# Editing a nanobody against a PemK/MazF toxin

The target is a type II toxin-antitoxin system PemK/MazF family toxin from Clostridium botulinum.

Target sequence: MADIKDIYIVRIYYEDKIEKAKNRPIIIINKNVTDKETSYTISEITSAKPKDPPRHFDKFKEPIVKWKEAGLDKMSFVKVNKLYKIPSNKLYKKIGVMTDEDFDKVINRIVKQHF

Starting nanobody (both chains are numbered sequentially): QVQLQESGGGLVQAGGSLRLSCAASGSDFFIFSSGWYRQAPGKEREFVAGITFVDRTNYADSVKGRFTISRDNAKNTVYLQMNSLKPEDTAVYYCAVLAVLEDASSGVELPPNNYWGQGTQVTVSS

In silico complex, binder last:
């Protein structure tokens, strides 16, 4: 059901923490369908703005310029330094679709960072 | 693993054309970008052209207007159309991709890596 550029809420569990699972928005970068399962390649979305002065990981935050159009409720960023595989049953709720312009920038930032 | 096979190289007269192909194969992978590099004898490998998953292209100044990179996502293949070839284009041409291997367990981080082909010789005679 989910497609590339969709923004979903997923639940993330931290095994070493007392806190309960946290809902987190993610961007779907790729959909992988096999005979046995459907899974997704994703990056996390955060509303935590880069600090001034910037922290080390702030350099990996790609802004989502048209965040309202994408269905987000505030200015948000893609954390382009890490990609994850998640199974389809971890997708909790679709909240929107990233614009082509913002998605192109996300892909280009991932490529630039690793090339 | 991602394995890359280049083809389409050969001998051509100056002013001629060649089309290189690079086919990617292997288990479950996703390509973020593909590119062509070249290396002439006694020189360092240099970037020629690149294309991303969202079809953003980039070219070395020395090939702009003569070379065109394209891709066919369904075939996991990238192409380099080389027109108006010059003797200084003589080199071994290498395909490279930035990809993640999607055959990992769910919940696991997918590190992108660079993969390289073995190269195909292009020779442009005067």
């Amino acid at each position: 059901m989910a497609d590339i550029k969709d923004i979903y809420i997923v639940r993330i569990y931290y095994e070493d923490k007392i806190e309960k699972a946290k809902n987190r928005p993610i961007i779907i970068i790729n959909k992988n369908v096999t005979d046995k399962e459907t899974s997704y390649t994703i990056s996390e979305i955060t509303s935590a703005k880069p600090k001034d002065p910037p922290r080390h990981f702030d350099k990996f935050k790609e802004p989502i310029v048209k965040w309202k159009e994408a269905g987000l409720d505030k200015m948000s960023f893609v954390k382009v330094n890490k990609l994850y595989k998640i199974p389809s049953n971890k997708l909790y709720k679709k909240i929107g679709v990233m614009t082509d312009e913002d998605f192109d920038k996300v892909i280009n930032r991932i490529v630039k960072q690793h090339f | 693993q991602v394995q890359l096979q280049e083809s389409g190289g050969g001998l051509v007269q100056a002013g001629g054309s060649l089309r290189l192909s690079c086919a990617a194969s292997g288990s479950d992978f996703f390509i973020f970008s593909s590119g062509w590099y070249r290396q002439a004898p006694g020189k360092e490998r240099e970037f020629v052209a690149g294309i991303t998953f969202v079809d953003r292209t980039n070219y070395a100044d020395s090939v702009k207007g003569r070379f065109t990179i394209s891709r066919d996502n369904a075939k996991n293949t990238v192409y380099l159309q080389m027109n108006s070839l010059k003797p200084e284009d003589t080199a071994v041409y290498y395909c490279a991709v930035l990809a993640v291997l999607e055959d990992a367990s769910s919940g696991v981080e997918l590190p992108p890596n660079n993969y390289w082909g073995q190269g195909t010789q292009v020779t442009v005679s005067s």

All structures and binding effects here are model predictions, so experiments might tell a different story.

## Mutant 1

Problem: The starting nanobody is the first template. How does it respond to F53I+E102F, in CDR2 and CDR3?

Solution: The mutant is expected to be a weaker binder, so the template stays. Glu102 hydrogen-bonds to target Asn30 and Thr41, which phenylalanine's ring cannot do; Phe102 lies against target Leu83, Tyr84 and Lys85 instead. Ile53 only grazes the target helix, and the binder shifts position. Neither edit can be blamed alone.

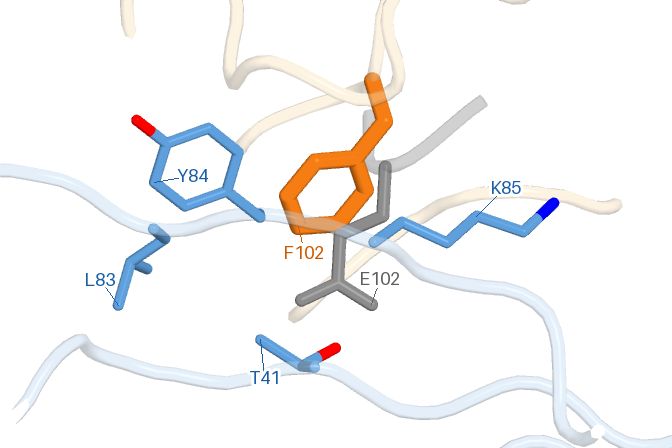
E102F near target Thr41, Leu83, Tyr84 and Lys85, with the old binder overlaid on the new pose: old side chain gray, new orange, target residues blue. Throughout, dashed lines are the polar contacts of just the one model drawn; the text goes by what most predictions agree on, which may be fewer bonds.

## Mutant 2

Problem: What follows from F53I+V54T+V108D, two edits in CDR2 and one in CDR3?

Solution: The modelled interface improves, and this becomes the template. Thr54 keeps valine's contacts with target Phe103, Asp104 and Ile107, while its hydroxyl adds a hydrogen bond to Asp104, a plausible source of the gain. Ile53 retains target Ile107 but loses Phe103. Asp108 preserves the backbone pairing with target Lys85.

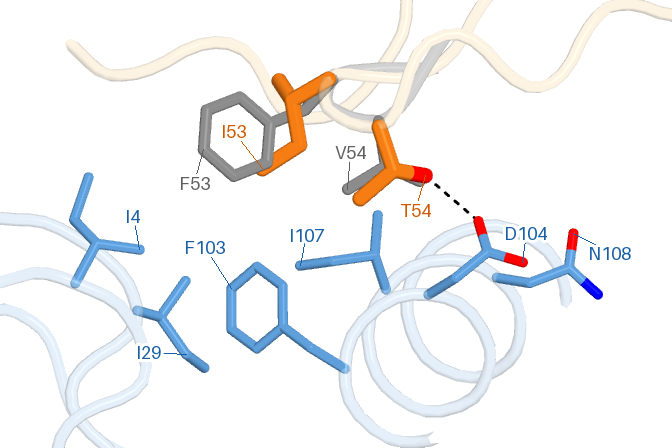
V54T and F53I beside target Phe103, Asp104 and Ile107.

## Mutant 3

Problem: How does the CDR3 pair L98V+S105D fare?

Solution: It is far inferior by the score and is dropped. Leu98 rests on target Val111 and His114; the shorter valine touches His114 and Phe115 but misses Val111. Position 105 only brushes target Lys85 either way, yet neighbouring binder residues Ala104 and Asp108 lose their backbone bonds to that lysine. Both losses may contribute.

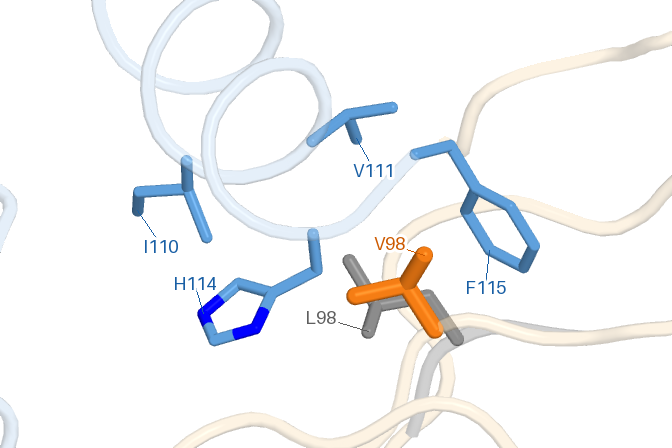
L98V among target Ile110, Val111, His114 and Phe115.

## Mutant 4

Problem: What does D28S+L110Y, in CDR1 and CDR3, do?

Solution: The modelled interface deteriorates sharply, leaving the template unchanged. Tyr110 keeps leucine's contacts with target Thr41, Leu83, Tyr84 and Lys85. Ser28 gives up only faint contacts, and binder Glu102 loses its hydrogen bond to target Thr41. The larger ring may crowd this spot, but the contacts hardly explain so large a drop.

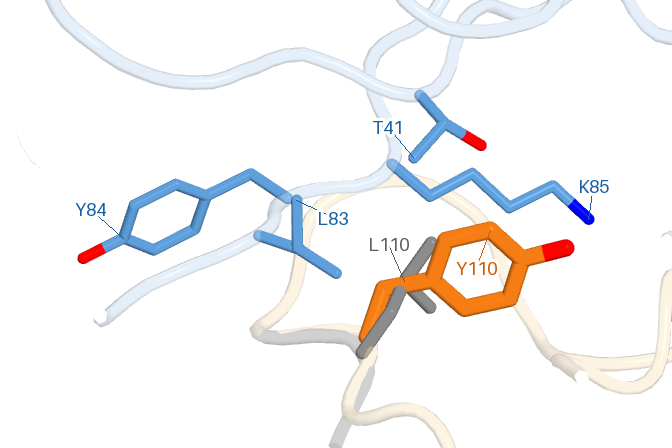
L110Y against target Thr41, Leu83, Tyr84 and Lys85.

## Mutant 5

Problem: Is R56N+P112Y, in CDR2 and CDR3, a help or a hindrance?

Solution: A weaker binder is expected, and neither edit is kept. Asn56 replaces arginine's salt bridge to target Asp104 with hydrogen bonds to Asp104 and Asn108. Tyr112 keeps proline's partners, target Leu83 and His114, and adds others, including a hydrogen bond to the Val80 backbone. Losing the charge pair or proline's rigidity might outweigh these additions.

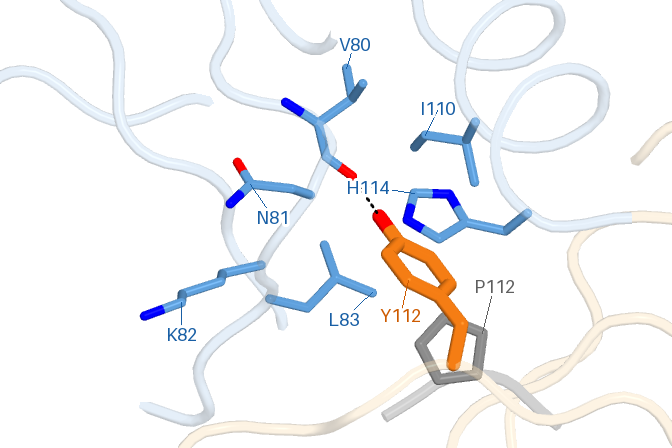
P112Y near target Val80, Asn81, Leu83, Ile110 and His114.

## Mutant 6

Problem: What happens when CDR3 takes L98V+E109R+L110W?

Solution: The mutant is far inferior by the score and is discarded. No reliable binding position emerges, so its contacts are unknown. In the template, Glu109 forms a salt bridge with target Lys82, which arginine would likely repel. Tryptophan may also be too bulky for Leu110's place against the target strand.

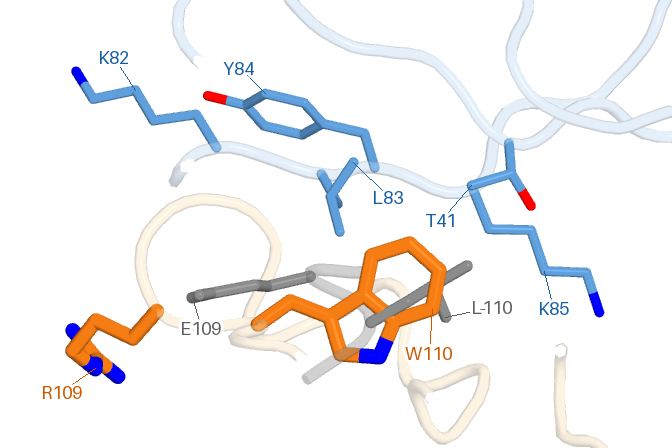
L110W and E109R with target Thr41, Lys82, Leu83, Tyr84 and Lys85.

## Mutant 7

Problem: Where does S33G+N114V, in CDR1 and CDR3, lead?

Solution: It is expected to be a stronger binder and becomes the template. Binder Asn114 hydrogen-bonds to the backbone of target His114; valine trades this for packing against both His114 and Phe115. Gly33 loosens serine's contact with target Val111, while binder Ala96 now meets Phe115. Nonpolar cover probably suits this aromatic end of the target, though neither edit is tested alone.

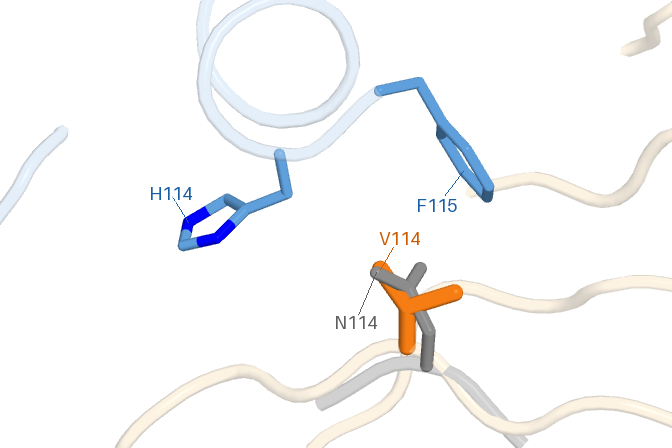
N114V beside target His114 and Phe115.

## Mutant 8

Problem: How does this template take F32L+E102F, in CDR1 and CDR3?

Solution: The mutant is superior by the score and takes over as the template. Leu32 only skims target Ile29, Leu83 and Ile110, which phenylalanine contacts firmly. Phe102 forfeits glutamate's hydrogen bonds but settles on target Asn32 and Thr34. Binder Phe30 gains target Thr41, and binder Ser106 hydrogen-bonds to target Lys85. E102F lands elsewhere in mutant 1, suggesting that its effect depends on the surrounding residues.

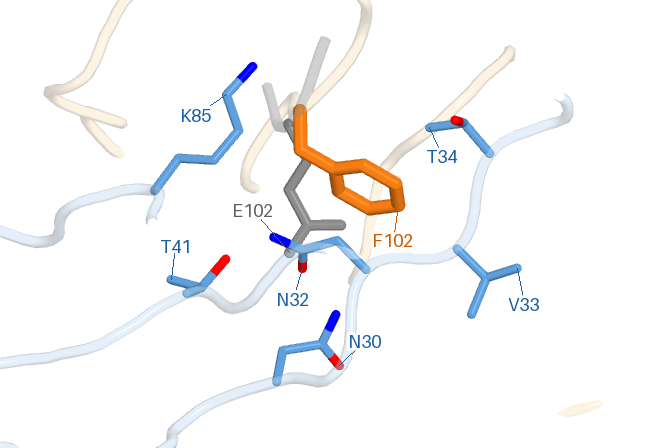
E102F near target Asn30, Asn32, Thr34 and Thr41.

## Mutant 9

Problem: What comes of L32M+L98S+V114Q, spanning CDR1 and CDR3?

Solution: The modelled interface deteriorates greatly, and the template stands. Met32 sits more firmly than leucine on target Leu83 and Ile110. However, Ser98 loses target His114, Gln114 abandons valine's contacts with His114 and Phe115, and the binder moves. Two polar replacements probably leave this largely hydrophobic patch poorly covered.

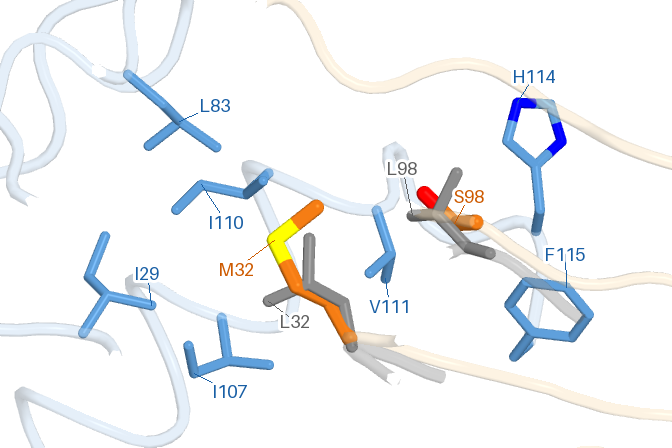
L32M and L98S with target Leu83, Ile110, Val111, His114 and Phe115.

## Mutant 10

Problem: And F30V+P112L+V114R, in the same two loops?

Solution: This mutant is inferior by the score and is set aside. Phe30 spans target Ile29, Asn30 and Thr41, whereas valine reaches only Asn30. Leu112 keeps proline's contacts. Arg114 hydrogen-bonds to the target His114 backbone and still touches Phe115, but binder Ala96 loses Phe115. Reduced packing at both sites is a plausible cause.

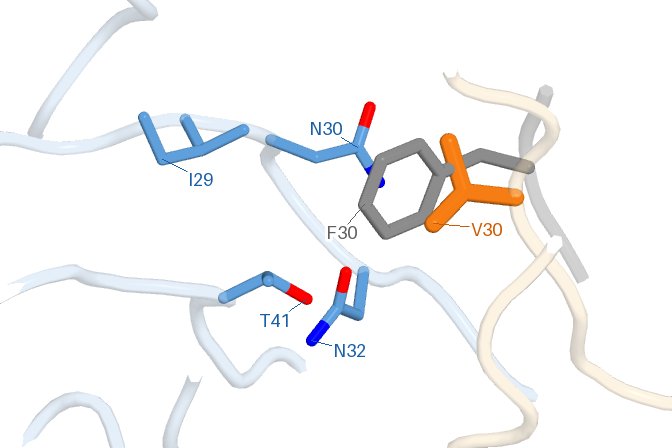
F30V facing target Ile29, Asn30, Asn32 and Thr41.

## Mutant 11

Problem: What is the effect of T52M+R56Y, both in CDR2?

Solution: The mutant is about level by the score, so the template is retained. Met52 reaches target Val111, which threonine only grazes. Tyr56 holds no lasting contact, surrendering arginine's salt bridge to target Asp104. Either the new packing offsets that loss or the bridge matters little.

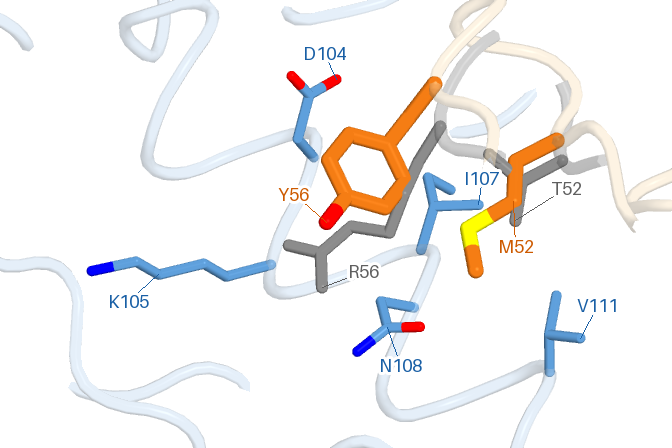
T52M and R56Y near target Asp104, Ile107, Asn108 and Val111.

## Mutant 12

Problem: How does L32I+D108Q+V114R, in CDR1 and CDR3, compare?

Solution: It is expected to bind more weakly and is not adopted. Ile32 presses more closely than leucine on target Ile110 and Val111, and Gln108 keeps the backbone pairing with target Lys85. Arg114 again swaps packing on target His114 for a backbone bond. Binder Phe30 loses target Thr41, and binder Ser106 its bond to Lys85. V114R, shared with mutant 10, is a suspect but is never isolated.

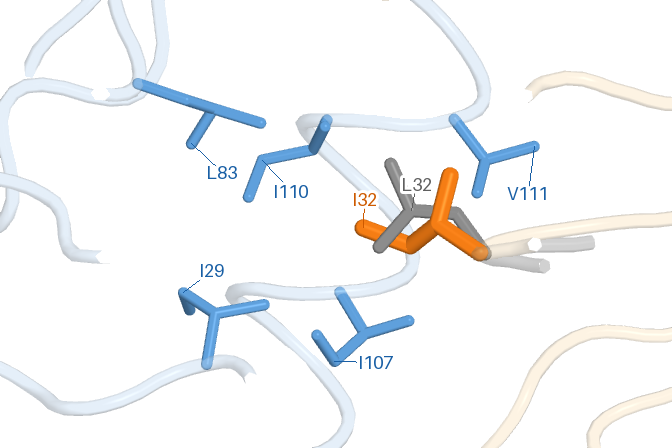
L32I among target Ile29, Leu83, Ile110 and Val111.

## Mutant 13

Problem: What results from T52G+A96D, in CDR2 and CDR3?

Solution: A much weaker binder is expected, so the template holds. The model cannot place this mutant reliably. The template's Thr52 makes only slight contact, while its Ala96 lies against target Phe115. Burying a charge beside that ring would probably be costly, though glycine could also loosen CDR2.

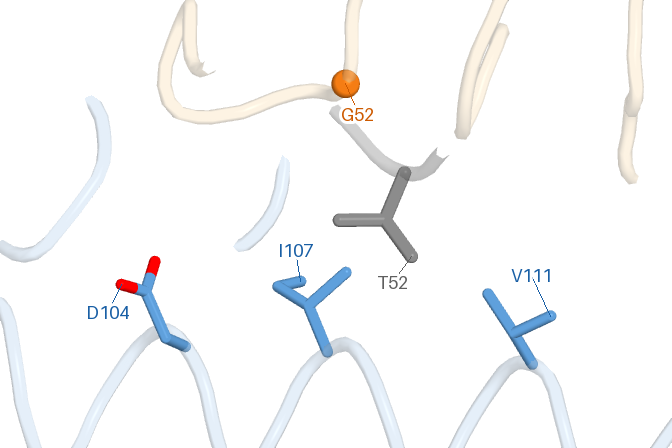
T52G with target Asp104, Ile107 and Val111.

## Mutant 14

Problem: Does F30S+D108E, in CDR1 and CDR3, change the picture?

Solution: The modelled interface deteriorates steeply, and both edits are dropped. Phenylalanine's packing on target Ile29, Asn30 and Thr41 dwindles to glancing contacts with Ser30. Glu108 keeps both aspartate's charge and its backbone pairing with target Lys85, although binder Ser106 loses its bond there. The missing ring is the likelier cause.

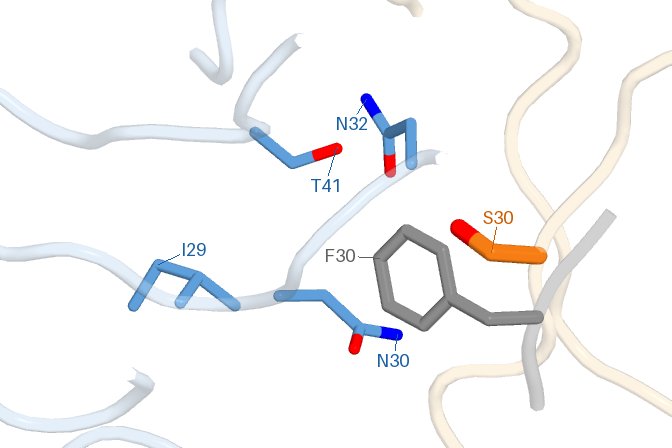
F30S facing target Ile29, Asn30, Asn32 and Thr41.

## Mutant 15

Problem: What about F30W+I53V, in CDR1 and CDR2?

Solution: By the score it is inferior, and the template remains. Trp30 keeps target Ile29 and Asn30 and adds a hydrogen bond to Asn30, but loses Thr41. Val53, like isoleucine, touches target Ile107. Since smaller and larger replacements all lose packing on Thr41, phenylalanine's shape may matter more than bulk.

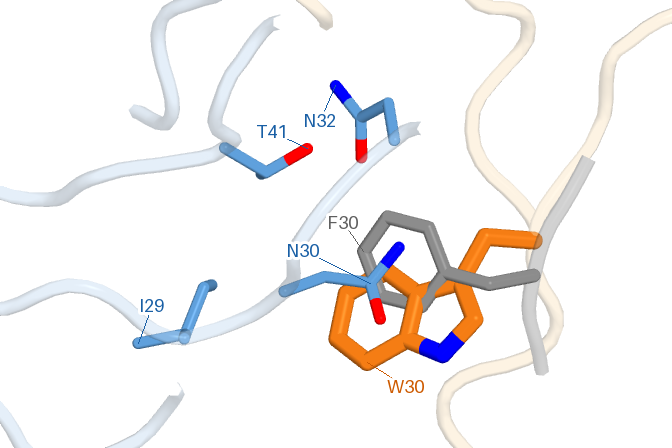
F30W beside target Ile29, Asn30, Asn32 and Thr41.

## Mutant 16

Problem: How does I53D+G107T, in CDR2 and CDR3, turn out?

Solution: It is expected to be a far weaker binder and is not carried forward. No dependable pose is found. Aspartate would put a charge where Ile53 meets the hydrophobic target Ile107, near the acidic Asp104. Binder Gly107 only brushes target Lys85, but threonine might restrict the loop's shape there.

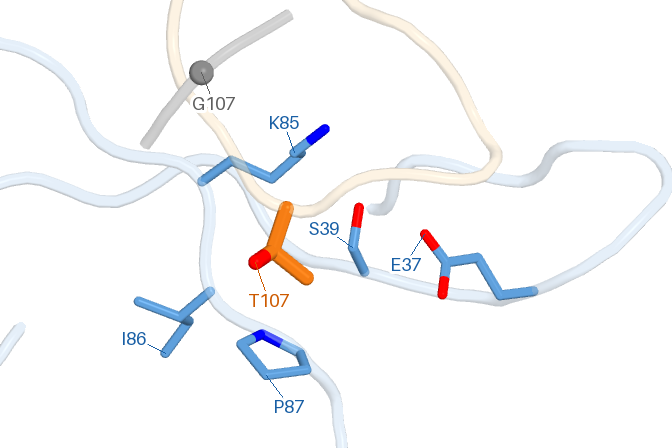
G107T, overlaid on the template's pose, near target Glu37, Ser39, Lys85, Ile86 and Pro87.

## What the predictions favor

The best design is mutant 8, carrying F32L+S33G+F53I+V54T+E102F+V108D+N114V. It is far superior to the start by the score, and its interface is modelled with confidence.

Final sequence: QVQLQESGGGLVQAGGSLRLSCAASGSDFFILGSGWYRQAPGKEREFVAGITITDRTNYADSVKGRFTISRDNAKNTVYLQMNSLKPEDTAVYYCAVLAVLFDASSGDELPPNVYWGQGTQVTVSS

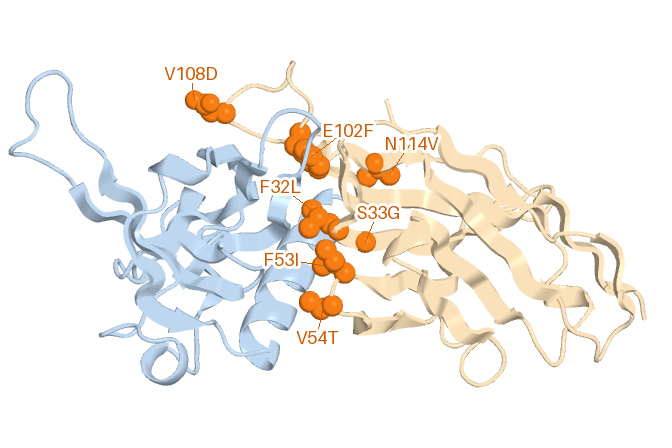
The whole final complex, with the target pale blue, the binder pale orange and side chains that differ from the start as orange spheres.

These preferences are inferred from combined edits. Along the target helix, the predictions favor nonpolar cover: binder Ile53 on target Ile107, and binder Ala96, Leu98 and Val114 around target Val111, His114 and Phe115. Target Asp104 suits a hydrogen-bond donor such as binder Thr54; its salt bridge with binder Arg56 may be replaceable.

At target Lys82 to Lys85, they favor backbone pairing through binder Asp108 and Leu110, an acid at binder position 109 facing Lys82, and binder Pro112 between target Leu83 and His114. Phenylalanine at binder position 30 covers target Ile29, Asn30 and Thr41, and in the right surroundings another at 102 covers target Asn32 and Thr34.

On the binder, the predictions argue against charges at 53 or 96, shortening Leu98, long polar side chains at 114, bulky aromatics at 110, reversing the charge at 109, and replacing Phe30.